# Shaping a nanobody around a methyltransferase's tryptophan

A tryptophan sits in a helix of the cysteine methyltransferase from Halomonadaceae, where three side chains of a designed nanobody meet it. The site around it includes a tyrosine, an arginine, a glutamate and several stretches of loop. Each round below mutates the best nanobody so far, called the working design, and compares the variant with it. All structures and binding effects here are computed, and none is measured.

Target sequence: MRAQLREQVTTIIARIPSGRVTTYGRIAKMTEGATARSVGAVLRTLPAGHQLPWYRVVAAGGRLADHEGAVEQRQQLAAEGIMFDERGRIPSHYFWPD

Starting nanobody: EVQLVESGGGVVQPGGSLRLSCAASGFTLSLYPMYWYRQAAGIERELIASIDSDDNTNFVDSVKGRFTISRDNSENTMYLQMNSLRAEDTGLYYCAKIDVYGYSDDGHWDLRYYWGQGTLVTVSS

Backbone model:
Amino acid sequence: MRAQLREQVTTIIARIPSGRVTTYGRIAKMTEGATARSVGAVLRTLPAGHQLPWYRVVAAGGRLADHEGAVEQRQQLAAEGIMFDERGRIPSHYFWPD
Amino acid sequence: EVQLVESGGGVVQPGGSLRLSCAASGFTLSLYPMYWYRQAAGIERELIASIDSDDNTNFVDSVKGRFTISRDNSENTMYLQMNSLRAEDTGLYYCAKIDVYGYSDDGHWDLRYYWGQGTLVTVSS
């Protein structure tokens, strides 16, 4: 993994505004030549204890994972004012960038 | 090692105020996002407030406008000022640090929580 891609991905994540979310695919489109898979690969290399707003990165379609970690992610987003739809998904108007 | 110690809980009447403290050691509190959770009897801990490293704060609707969060870097301590307390605010209050220690192949973040022992707030007449 190239240091340039890691820097691009972490910079993008750090700039997600409070109350907004993005996806792995959208992050990839903001980089030079990355894919959603390569963004995921970069995330696996991040050191423990990073301070990125990790919870603002969600799956395509605004879906949160069905596991214990998704409870925390949902709580963090709700505290930032995000209102989930009736299926538990994040409405499209919260997605950054526009 | 990371340690968090909550204090300042007690018994108050509805409408009263309390100030909780979260003393941190093993890390510089002001460099990390910090959180307040509460746990009422028989339910899971719930996030109620957060403060990030730039001092931006967030609150759940049930406490917004009544609670404020601050910190004192010289004492490595975070505070929760609770005003206009209600019976439903009764519970065990915890401060927390959340570390992200991994990211899995199936696309979710792996978390580690650091908690204190909690401080009890009882709002009763």
């Amino acid at each position: 993994m190239r240091a340039q891609l890691r820097e691009q991905v972490t910079t993008i994540i750090a700039r997600i505004p409070s109350g907004r979310v993005t996806t792995y695919g959208r992050i990839a489109k903001m980089t030079e030549g990355a894919t959603a898979r390569s963004v995921g690969a970069v995330l696996r290399t991040l050191p423990a204890g990073h301070q990125l707003p990790w919870y603002r990165v969600v799956a395509a379609g605004g879906r949160l994972a069905d596991h214990e970690g998704a409870v925390e992610q949902r709580q963090q987003l709700a505290a930032e004012g995000i209102m989930f739809d009736e299926r538990g998904r994040i409405p499209s108007h919260y997605f950054w960038p526009d | 090692e990371v340690q968090l110690v909550e204090s300042g809980g007690g018994v108050v009447q509805p409408g009263g105020s309390l100030r909780l403290s979260c003393a941190a050691s093993g890390f510089t509190l002001s460099l990390y996002p910090m959180y307040w959770y509460r746990q009422a009897a028989g339910i899971e801990r719930e996030l109620i407030a957060s403060i990030d490293s730039d001092d931006n704060t967030n609150f759940v609707d049930s406490v917004k406008g009544r609670f404020t969060i601050s910190r004192d870097n010289s004492e490595n301590t975070m505070y929760l000022q609770m005003n206009s307390l209600r019976a439903e605010d009764t519970g065990l209050y915890y401060c927390a640090k959340i570390d992200v220690y991994g990211y899995s192949d199936d696309g979710h973040w792996d978390l580690r929580y650091y908690w204190g022992q909690g401080t009890l707030v009882t709002v009763s007449s």

Numbering runs sequentially along each chain and follows no antibody scheme. The tryptophan is target Trp54, and its three partners are Val100, Trp109 and Leu111 of CDR3, the nanobody's third binding loop. The same loop reaches target Tyr24, Arg44 and Glu72. CDR1 meets target Gln51, while CDR2 and the framework lie along the target's helical stretch from Glu72 to Glu80. Every mutation is on the nanobody.

## CDR3 around target Tyr24 and Trp54

Q: In round 1, where is the Gly107 to Phe variant predicted to land relative to the working design?

A: On par. Gly107 only grazes target Tyr24, and the new ring rests against it. The added contact brings no clear advantage in this setting, so the starting sequence remains the working design.

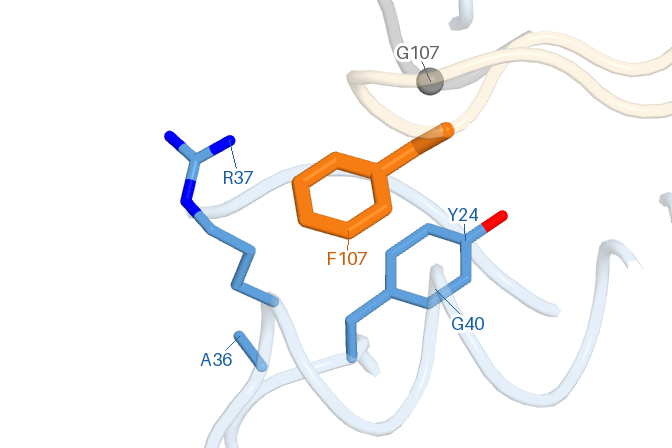
Gly107 to Phe, with the old residue in gray, the new side chain in orange and target Tyr24, Ala36, Arg37 and Gly40 in blue. The close-ups each come from a single predicted structure, whose polar contacts are dashed; the text goes by what most predictions agree on, which may be fewer bonds.

Q: Does round 2, Val100 to Pro with Tyr103 to Phe, leave predicted binding unchanged?

A: No, it drops sharply. Val100 forms a backbone-to-backbone hydrogen bond with target Gly49 and leans on target His50 and Trp54, while Tyr103 hydrogen-bonds to target Tyr24. Proline has no backbone NH and phenylalanine has no hydroxyl, so both bonds may be at risk. The variant has no reliable modelled position in which to check.

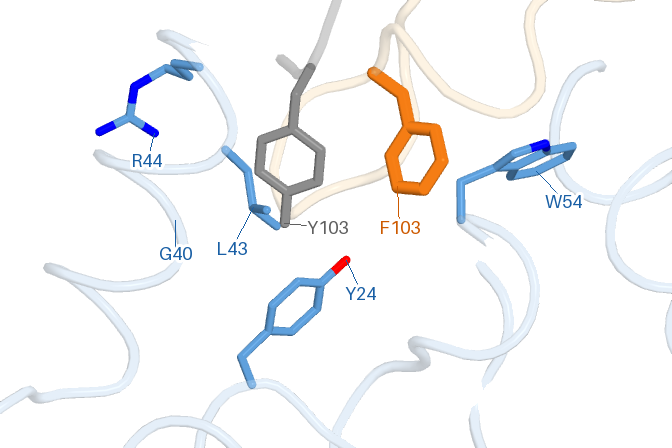
Tyr103 to Phe, overlaid on the earlier design's pose, near target Tyr24, Leu43, Arg44 and Trp54.

Q: True or false: round 3, Val100 to Pro with Trp109 to Arg, would boost predicted affinity.

A: False; it falls a long way. Trp109 nestles against target Leu43 and Trp54 and hydrogen-bonds to the latter's backbone. Arginine would bring a charge to that hydrophobic patch, but the variant cannot be placed with certainty, and the proline could be just as responsible.

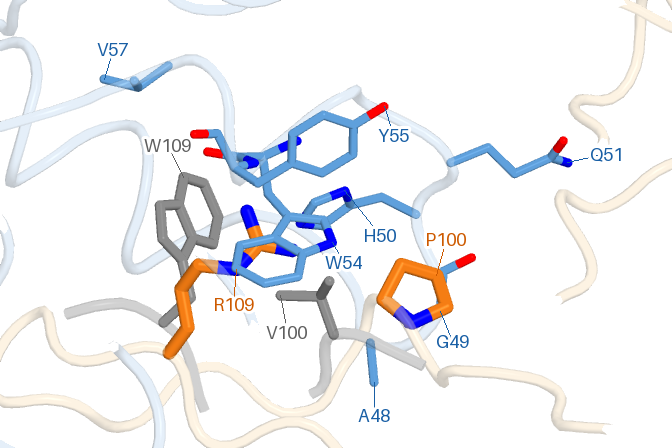
Trp109 to Arg and Val100 to Pro, overlaid on the earlier pose, with target Gly49, His50, Trp54 and Val57.

Q: In round 4, where does Trp109 to Phe alone land in the predictions?

A: Below the working design. Phenylalanine is still aromatic, but it is smaller and lacks tryptophan's ring NH. It probably covers target Leu43 and Trp54 less fully, although its bound arrangement is uncertain.

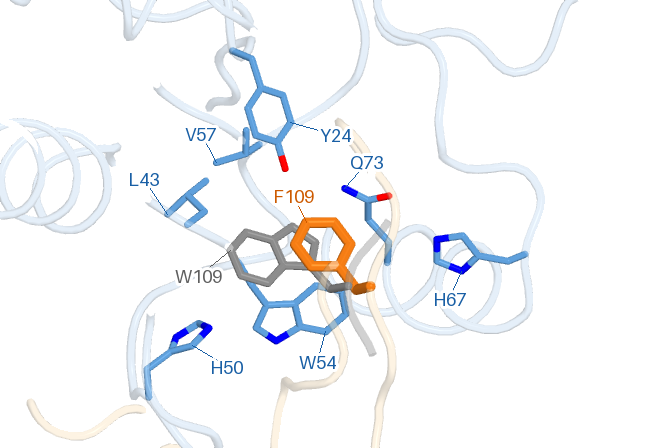
Trp109 to Phe among target Tyr24, Leu43, His50, Trp54 and His67.

## Target Glu72 and the Gln51 loop

Q: Does round 5, Leu31 to Trp with Leu111 to Tyr, leave modelled binding unchanged?

A: No, it goes down steeply. Leu31 in CDR1 makes a backbone hydrogen bond to target Gln51, and Leu111 fits against target Trp54 and Glu72. Both replacements are bulkier, so crowding is plausible. No dependable complex emerges to show which one causes trouble.

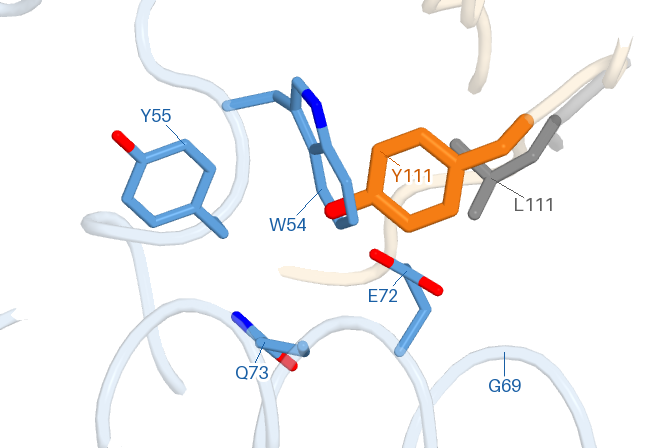
Leu111 to Tyr, overlaid on the earlier pose, beside target Trp54, Tyr55, Glu72 and Gln73.

Q: True or false: Tyr113 to Arg, in round 6, would raise computed affinity.

A: False; it drops heavily. Tyr113, near the end of CDR3, lies against target Glu72 and hydrogen-bonds to it. Arginine looks like a natural partner for glutamate, yet the variant finds no convincing fit. Opposite charge apparently cannot replace the shape of the ring and the placement of its hydroxyl.

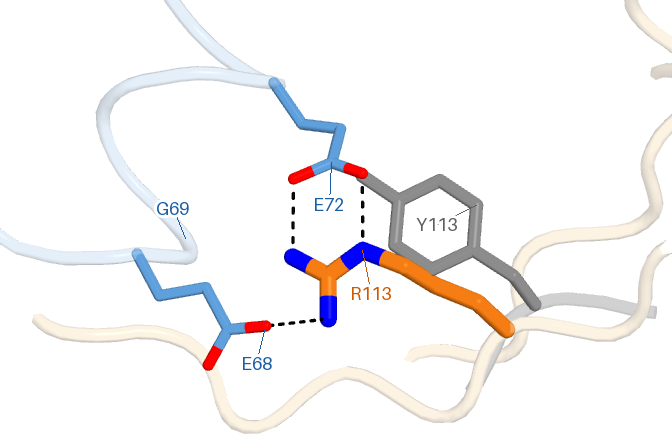
Tyr113 to Arg near target Glu68, Gly69 and Glu72.

Q: Where is round 7, Tyr113 to Asp, expected to land?

A: Far below the working design. Aspartate is short and would put a negative charge near target Glu72, though the structure is too uncertain to show it. Since both charges fare badly, the likelier common cause is the loss of tyrosine's packing and hydrogen bond.

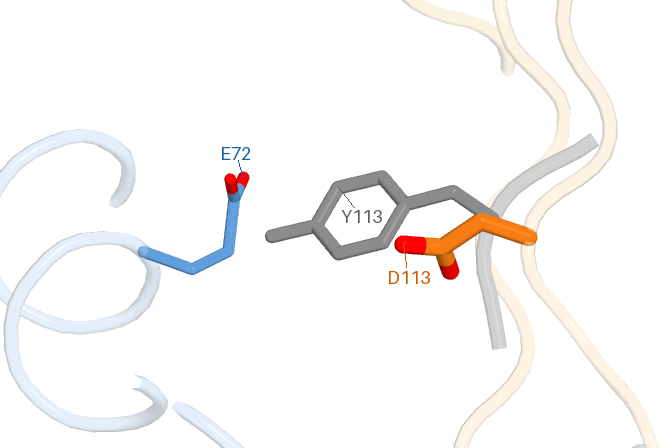
Tyr113 to Asp, overlaid on the earlier pose, with target Glu72.

Q: Round 8 combines Tyr32 to Gln, Phe59 to Met and Tyr101 to Met. Is predicted binding unchanged?

A: No, it goes up, and this variant becomes the working design. In CDR1, Gln32 only brushes target Gln51, where tyrosine sat firmly. Positions 59 in CDR2 and 101 in CDR3 remain in marginal contact with target Ala79 and Ala48, respectively. Elsewhere, Leu31 loses its bond to target Gln51 and Ile98 eases off target Glu72. These contacts do not explain the gain, and no single mutation can claim it.

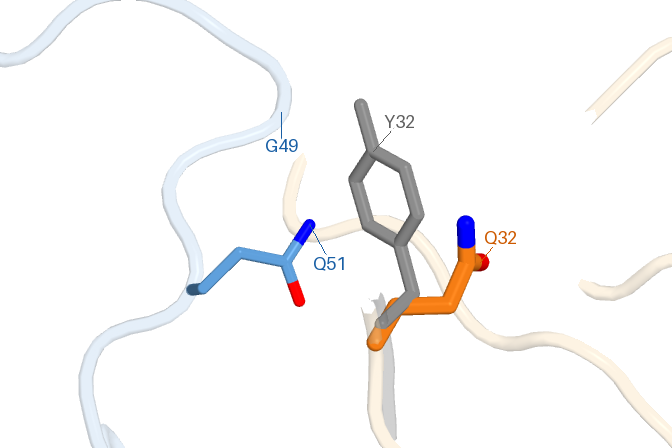
Tyr32 to Gln beside target Gly49 and Gln51.

## The helices carrying target Arg44 and Gln76

Q: True or false: Tyr103 to Trp, in round 9, would boost modelled affinity.

A: False; it stays about level. Tryptophan keeps the hydrogen bond to target Tyr24, leaves target Arg44 and reaches target Ile13, Leu46, His50, Trp54 and Val57. His108 also gains a bond to target His67, but Trp109 loses contact with target Leu43. The gains and losses may offset each other, and Tyr103 stays.

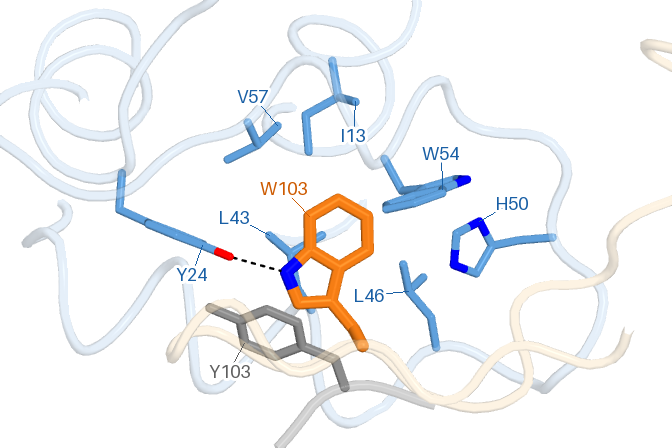
Tyr103 to Trp among target Ile13, Tyr24, Leu43, Leu46, His50, Trp54 and Val57.

Q: Where do the predictions put round 10, Tyr35 to Phe with Asp105 to Tyr?

A: Below the working design. Phe35 rests on target Gln76 just as tyrosine does. Asp105 has a salt bridge with target Arg44, whereas Tyr105 only skims target Arg37 and Arg44. The lost bridge is the most visible change, but a paired mutation cannot establish it as the cause.

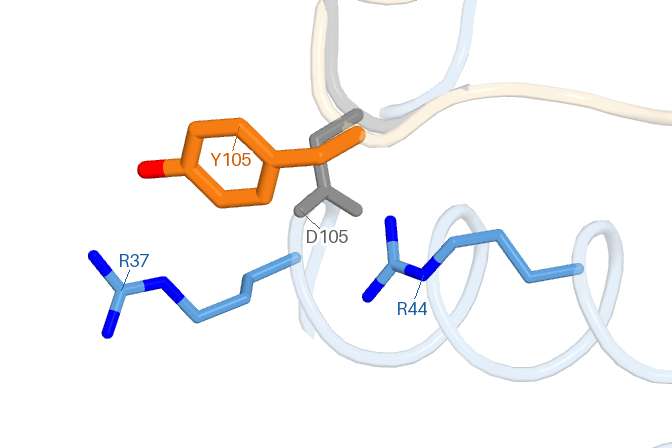
Asp105 to Tyr near target Arg37 and Arg44.

Q: Does Ile98 to Glu, in round 11, leave computed binding unchanged?

A: No, it falls sharply. Ile98, at the base of CDR3, makes only light contact with target Glu72 and Gln76. The variant has no trustworthy placement, but a carboxylate here might repel target Glu72 or disturb the loop's own packing.

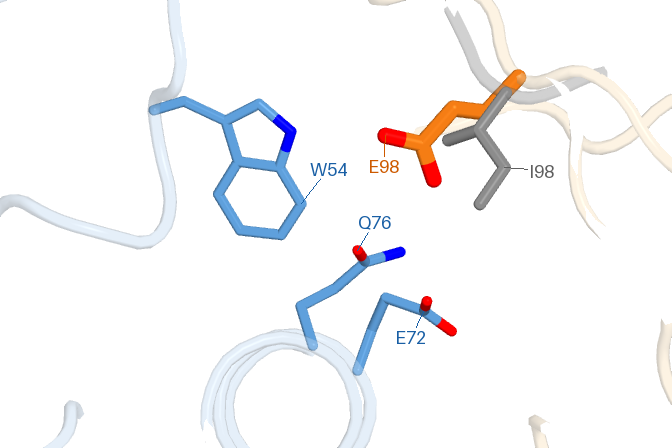
Ile98 to Glu, overlaid on the earlier pose, near target Trp54, Glu72 and Gln76.

Q: True or false: round 12, with Asp52 to Arg, Tyr103 to Phe and Tyr113 to Arg, would improve predicted affinity.

A: False; it is much lower. Asp52 in CDR2 has no lasting contact with the target, while the two tyrosines hydrogen-bond to target Tyr24 and Glu72. The new complex is poorly defined. Arg113 is very costly by itself in round 6 and may be enough to account for this result.

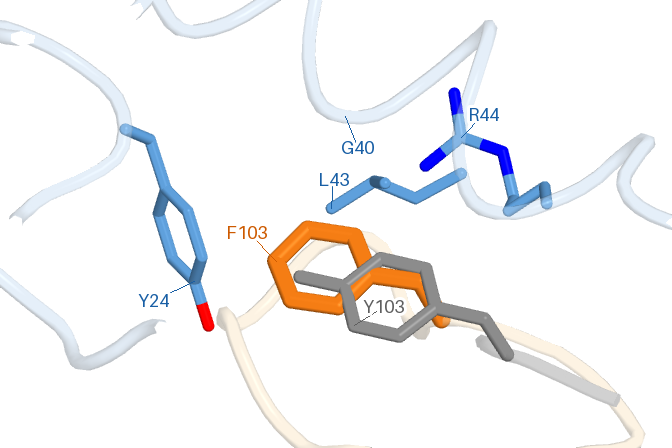
Tyr103 to Phe with target Tyr24, Gly40, Leu43 and Arg44.

## The middle of CDR3 and its neighbors

Q: In round 13, where is Gln32 to Tyr with Gly107 to Phe predicted to land?

A: Above the working design, and both mutations carry forward. Phe107 settles onto target Tyr24 and Ala59, where glycine makes no steady contact. The restored Tyr32 touches target Gln51 only lightly, but Leu31 regains its backbone bond there. Met101 and Tyr103 also close in on target Ala48 and Gly40. Since Phe107 alone is neutral in round 1, the gain may come from Tyr32, from the pair, or from their combination with the methionines.

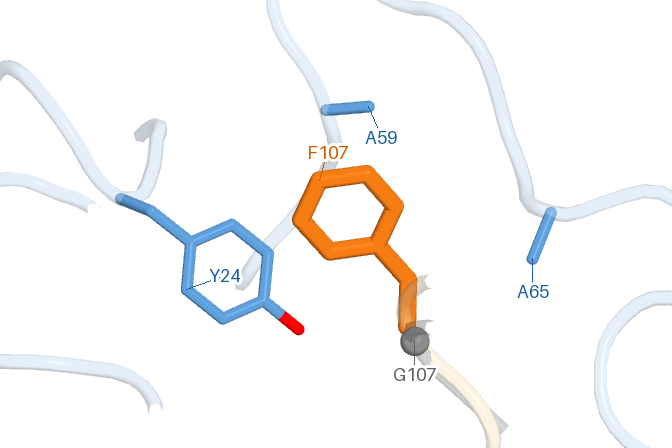
Gly107 to Phe beside target Tyr24, Ala59 and Ala65.

Q: Does Asp105 to Gly, in round 14, leave predicted binding unchanged?

A: No, it goes up, and Gly105 joins the working design. The salt bridge to target Arg44 disappears, as do the recently gained contacts with target Ala48 and Gly40. In exchange, Phe107 extends its packing to target Val57 and Val58. Glycine allows backbone angles that other residues resist, which may let the loop seat that ring better. The salt bridge appears dispensable here, so its loss is a doubtful explanation for round 10.

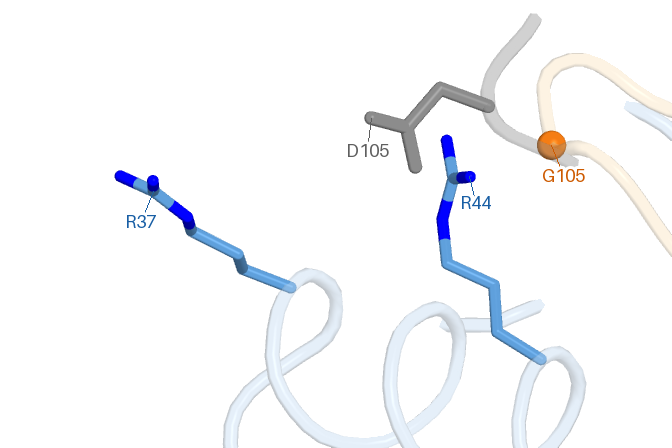
Asp105 to Gly near target Arg37 and Arg44.

Q: True or false: round 15, with Tyr103 to Phe, Ser104 to Thr and Phe107 to Gly, would raise modelled affinity.

A: False; it goes down. Phe103 keeps its packing but loses the hydrogen bond to target Tyr24. Thr104 gives up serine's faint contact with target Arg44. Gly107 lets go of target Val57, Val58 and Ala59, scarcely reaches target Tyr24 and loses a backbone bond to target His67. The cost cannot be divided among the three.

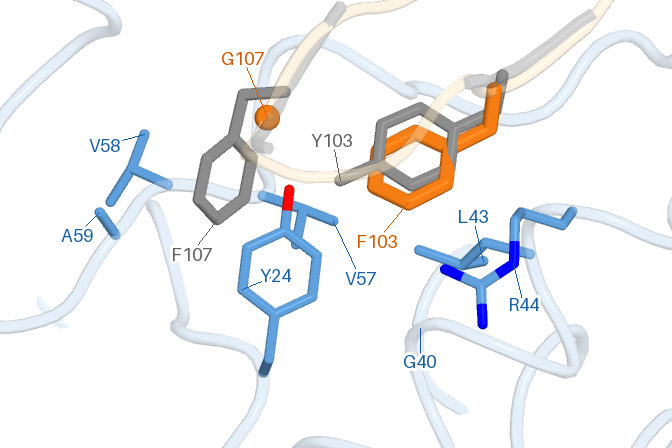
Tyr103 to Phe and Phe107 to Gly with target Tyr24, Leu43, Arg44, Val57, Val58 and Ala59.

Q: Round 16 makes Val100 to Pro, Trp109 to Ile and Tyr113 to Lys. Where is it expected to land?

A: Far below the working design. The original residues hold target Gly49 and His50, the target's Leu43 and Trp54 patch, and target Glu72. A constrained backbone, a smaller side chain and a new charge could each do harm, and no clear binding arrangement emerges to separate them.

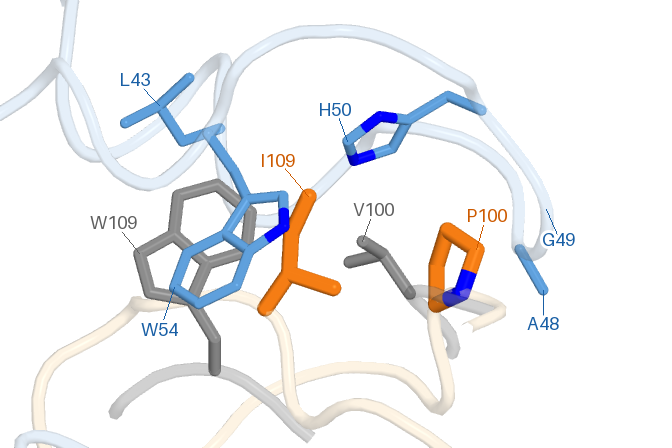
Val100 to Pro and Trp109 to Ile, overlaid on the earlier pose, near target Leu43, Gly49, His50 and Trp54.

Q: Does Tyr103 to Phe alone, in round 17, leave computed binding unchanged?

A: No, it goes down. The ring still lies against target Tyr24, Leu43 and Arg44 and now meets target Gly40, but its hydrogen bond is gone. Trp109 picks up a bond to target Tyr24, while Phe107 slips off target Val57 and Val58. The hydroxyl may therefore help position the loop. That fits round 9, where tryptophan keeps the bond at no predicted cost.

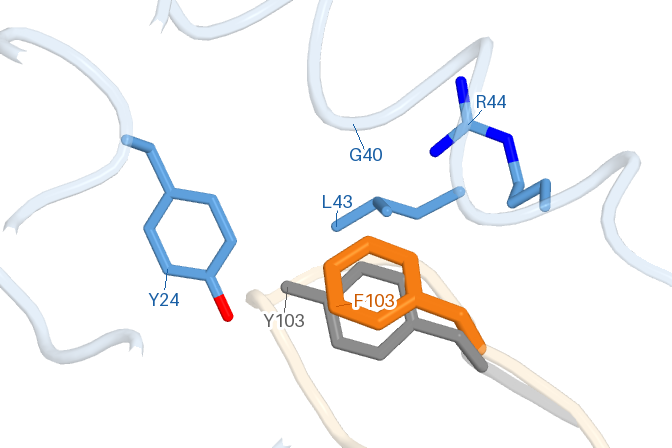
Tyr103 to Phe against target Tyr24, Gly40, Leu43 and Arg44.

Q: True or false: round 18, with Tyr32 to Trp, Tyr35 to Pro and Phe107 to His, would boost predicted affinity.

A: False; it drops steeply. The two tyrosines rest on target Gln51 and Gln76, and Phe107 covers a largely hydrophobic patch. Proline could distort the strand at the end of CDR1, and histidine may be too polar for that patch. Without a reliable complex, both ideas remain guesses.

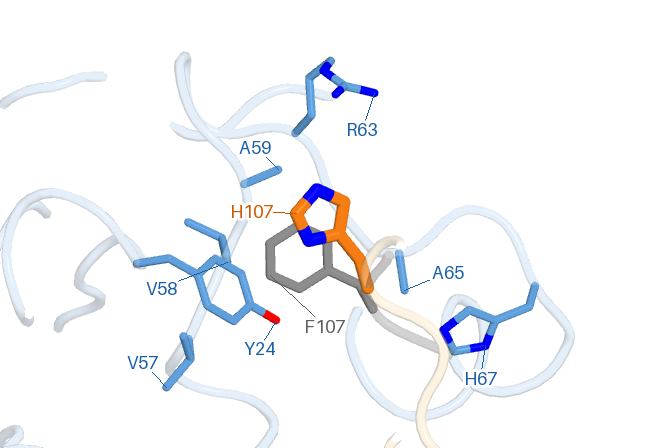
Phe107 to His near target Tyr24, Val57, Val58, Ala59 and His67.

Q: In round 19, where does Trp109 to Val land in the predictions?

A: Far below the working design. Valine touches target Trp54 and His67 but no longer reaches target Leu43. Tyr103 abandons target Tyr24 for target His50, and Phe107 loses target Val57. Together with round 4, this suggests that the large ring both covers the patch and supports its neighbors in the loop.

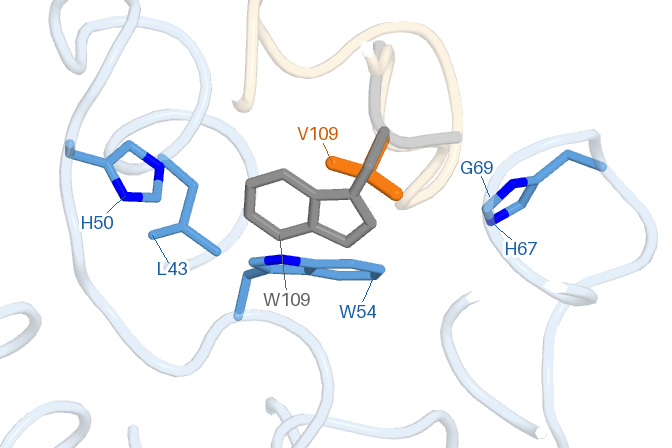
Trp109 to Val among target Leu43, His50, Trp54, His67 and Gly69.

## The whole interface

The best design overall is the one from round 14, which is predicted to bind far better than the start. It carries Phe59 to Met, Tyr101 to Met, Asp105 to Gly and Gly107 to Phe.

Final nanobody: EVQLVESGGGVVQPGGSLRLSCAASGFTLSLYPMYWYRQAAGIERELIASIDSDDNTNMVDSVKGRFTISRDNSENTMYLQMNSLRAEDTGLYYCAKIDVMGYSGDFHWDLRYYWGQGTLVTVSS

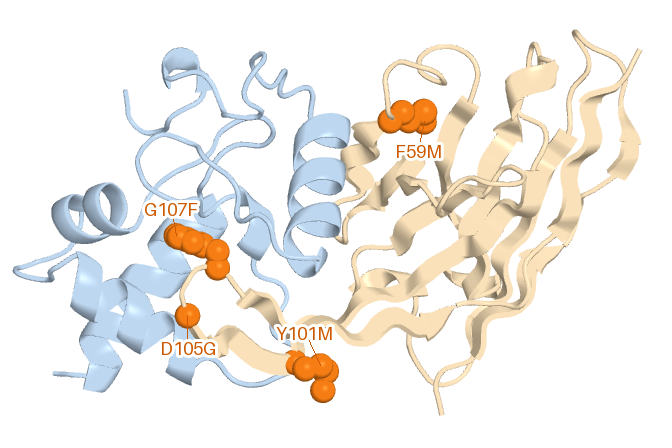
The final complex, with the target in pale blue, the nanobody in pale orange and the side chains that differ from the start as orange spheres.

The predictions favor an aromatic CDR3 with well-placed hydrogen bonds. Single mutations give the firmest guidance: tryptophan at 109 against target Leu43 and Trp54, tyrosine at 113 against target Glu72, and a ring at 103 that can hydrogen-bond to target Tyr24, whether tyrosine or tryptophan. With Phe107 present, they also prefer glycine to aspartate at 105, which goes with that ring spreading across target Val57 to Ala59.

Val100 and Leu111 complete the hydrophobic cover of target Trp54, and Leu31 and Tyr32 meet target Gln51. The nanobody's Tyr35, Tyr37, Leu47, Asn58 and Val60 line the target from Glu72 to Glu80, though none of those five is tested alone.

The predictions disfavor smaller residues at 109, charged residues at 113, glutamate at 98 and phenylalanine at 103. Proline at 35 or 100 and bulky rings at 31 and 111 also look best avoided, though they appear only alongside other mutations.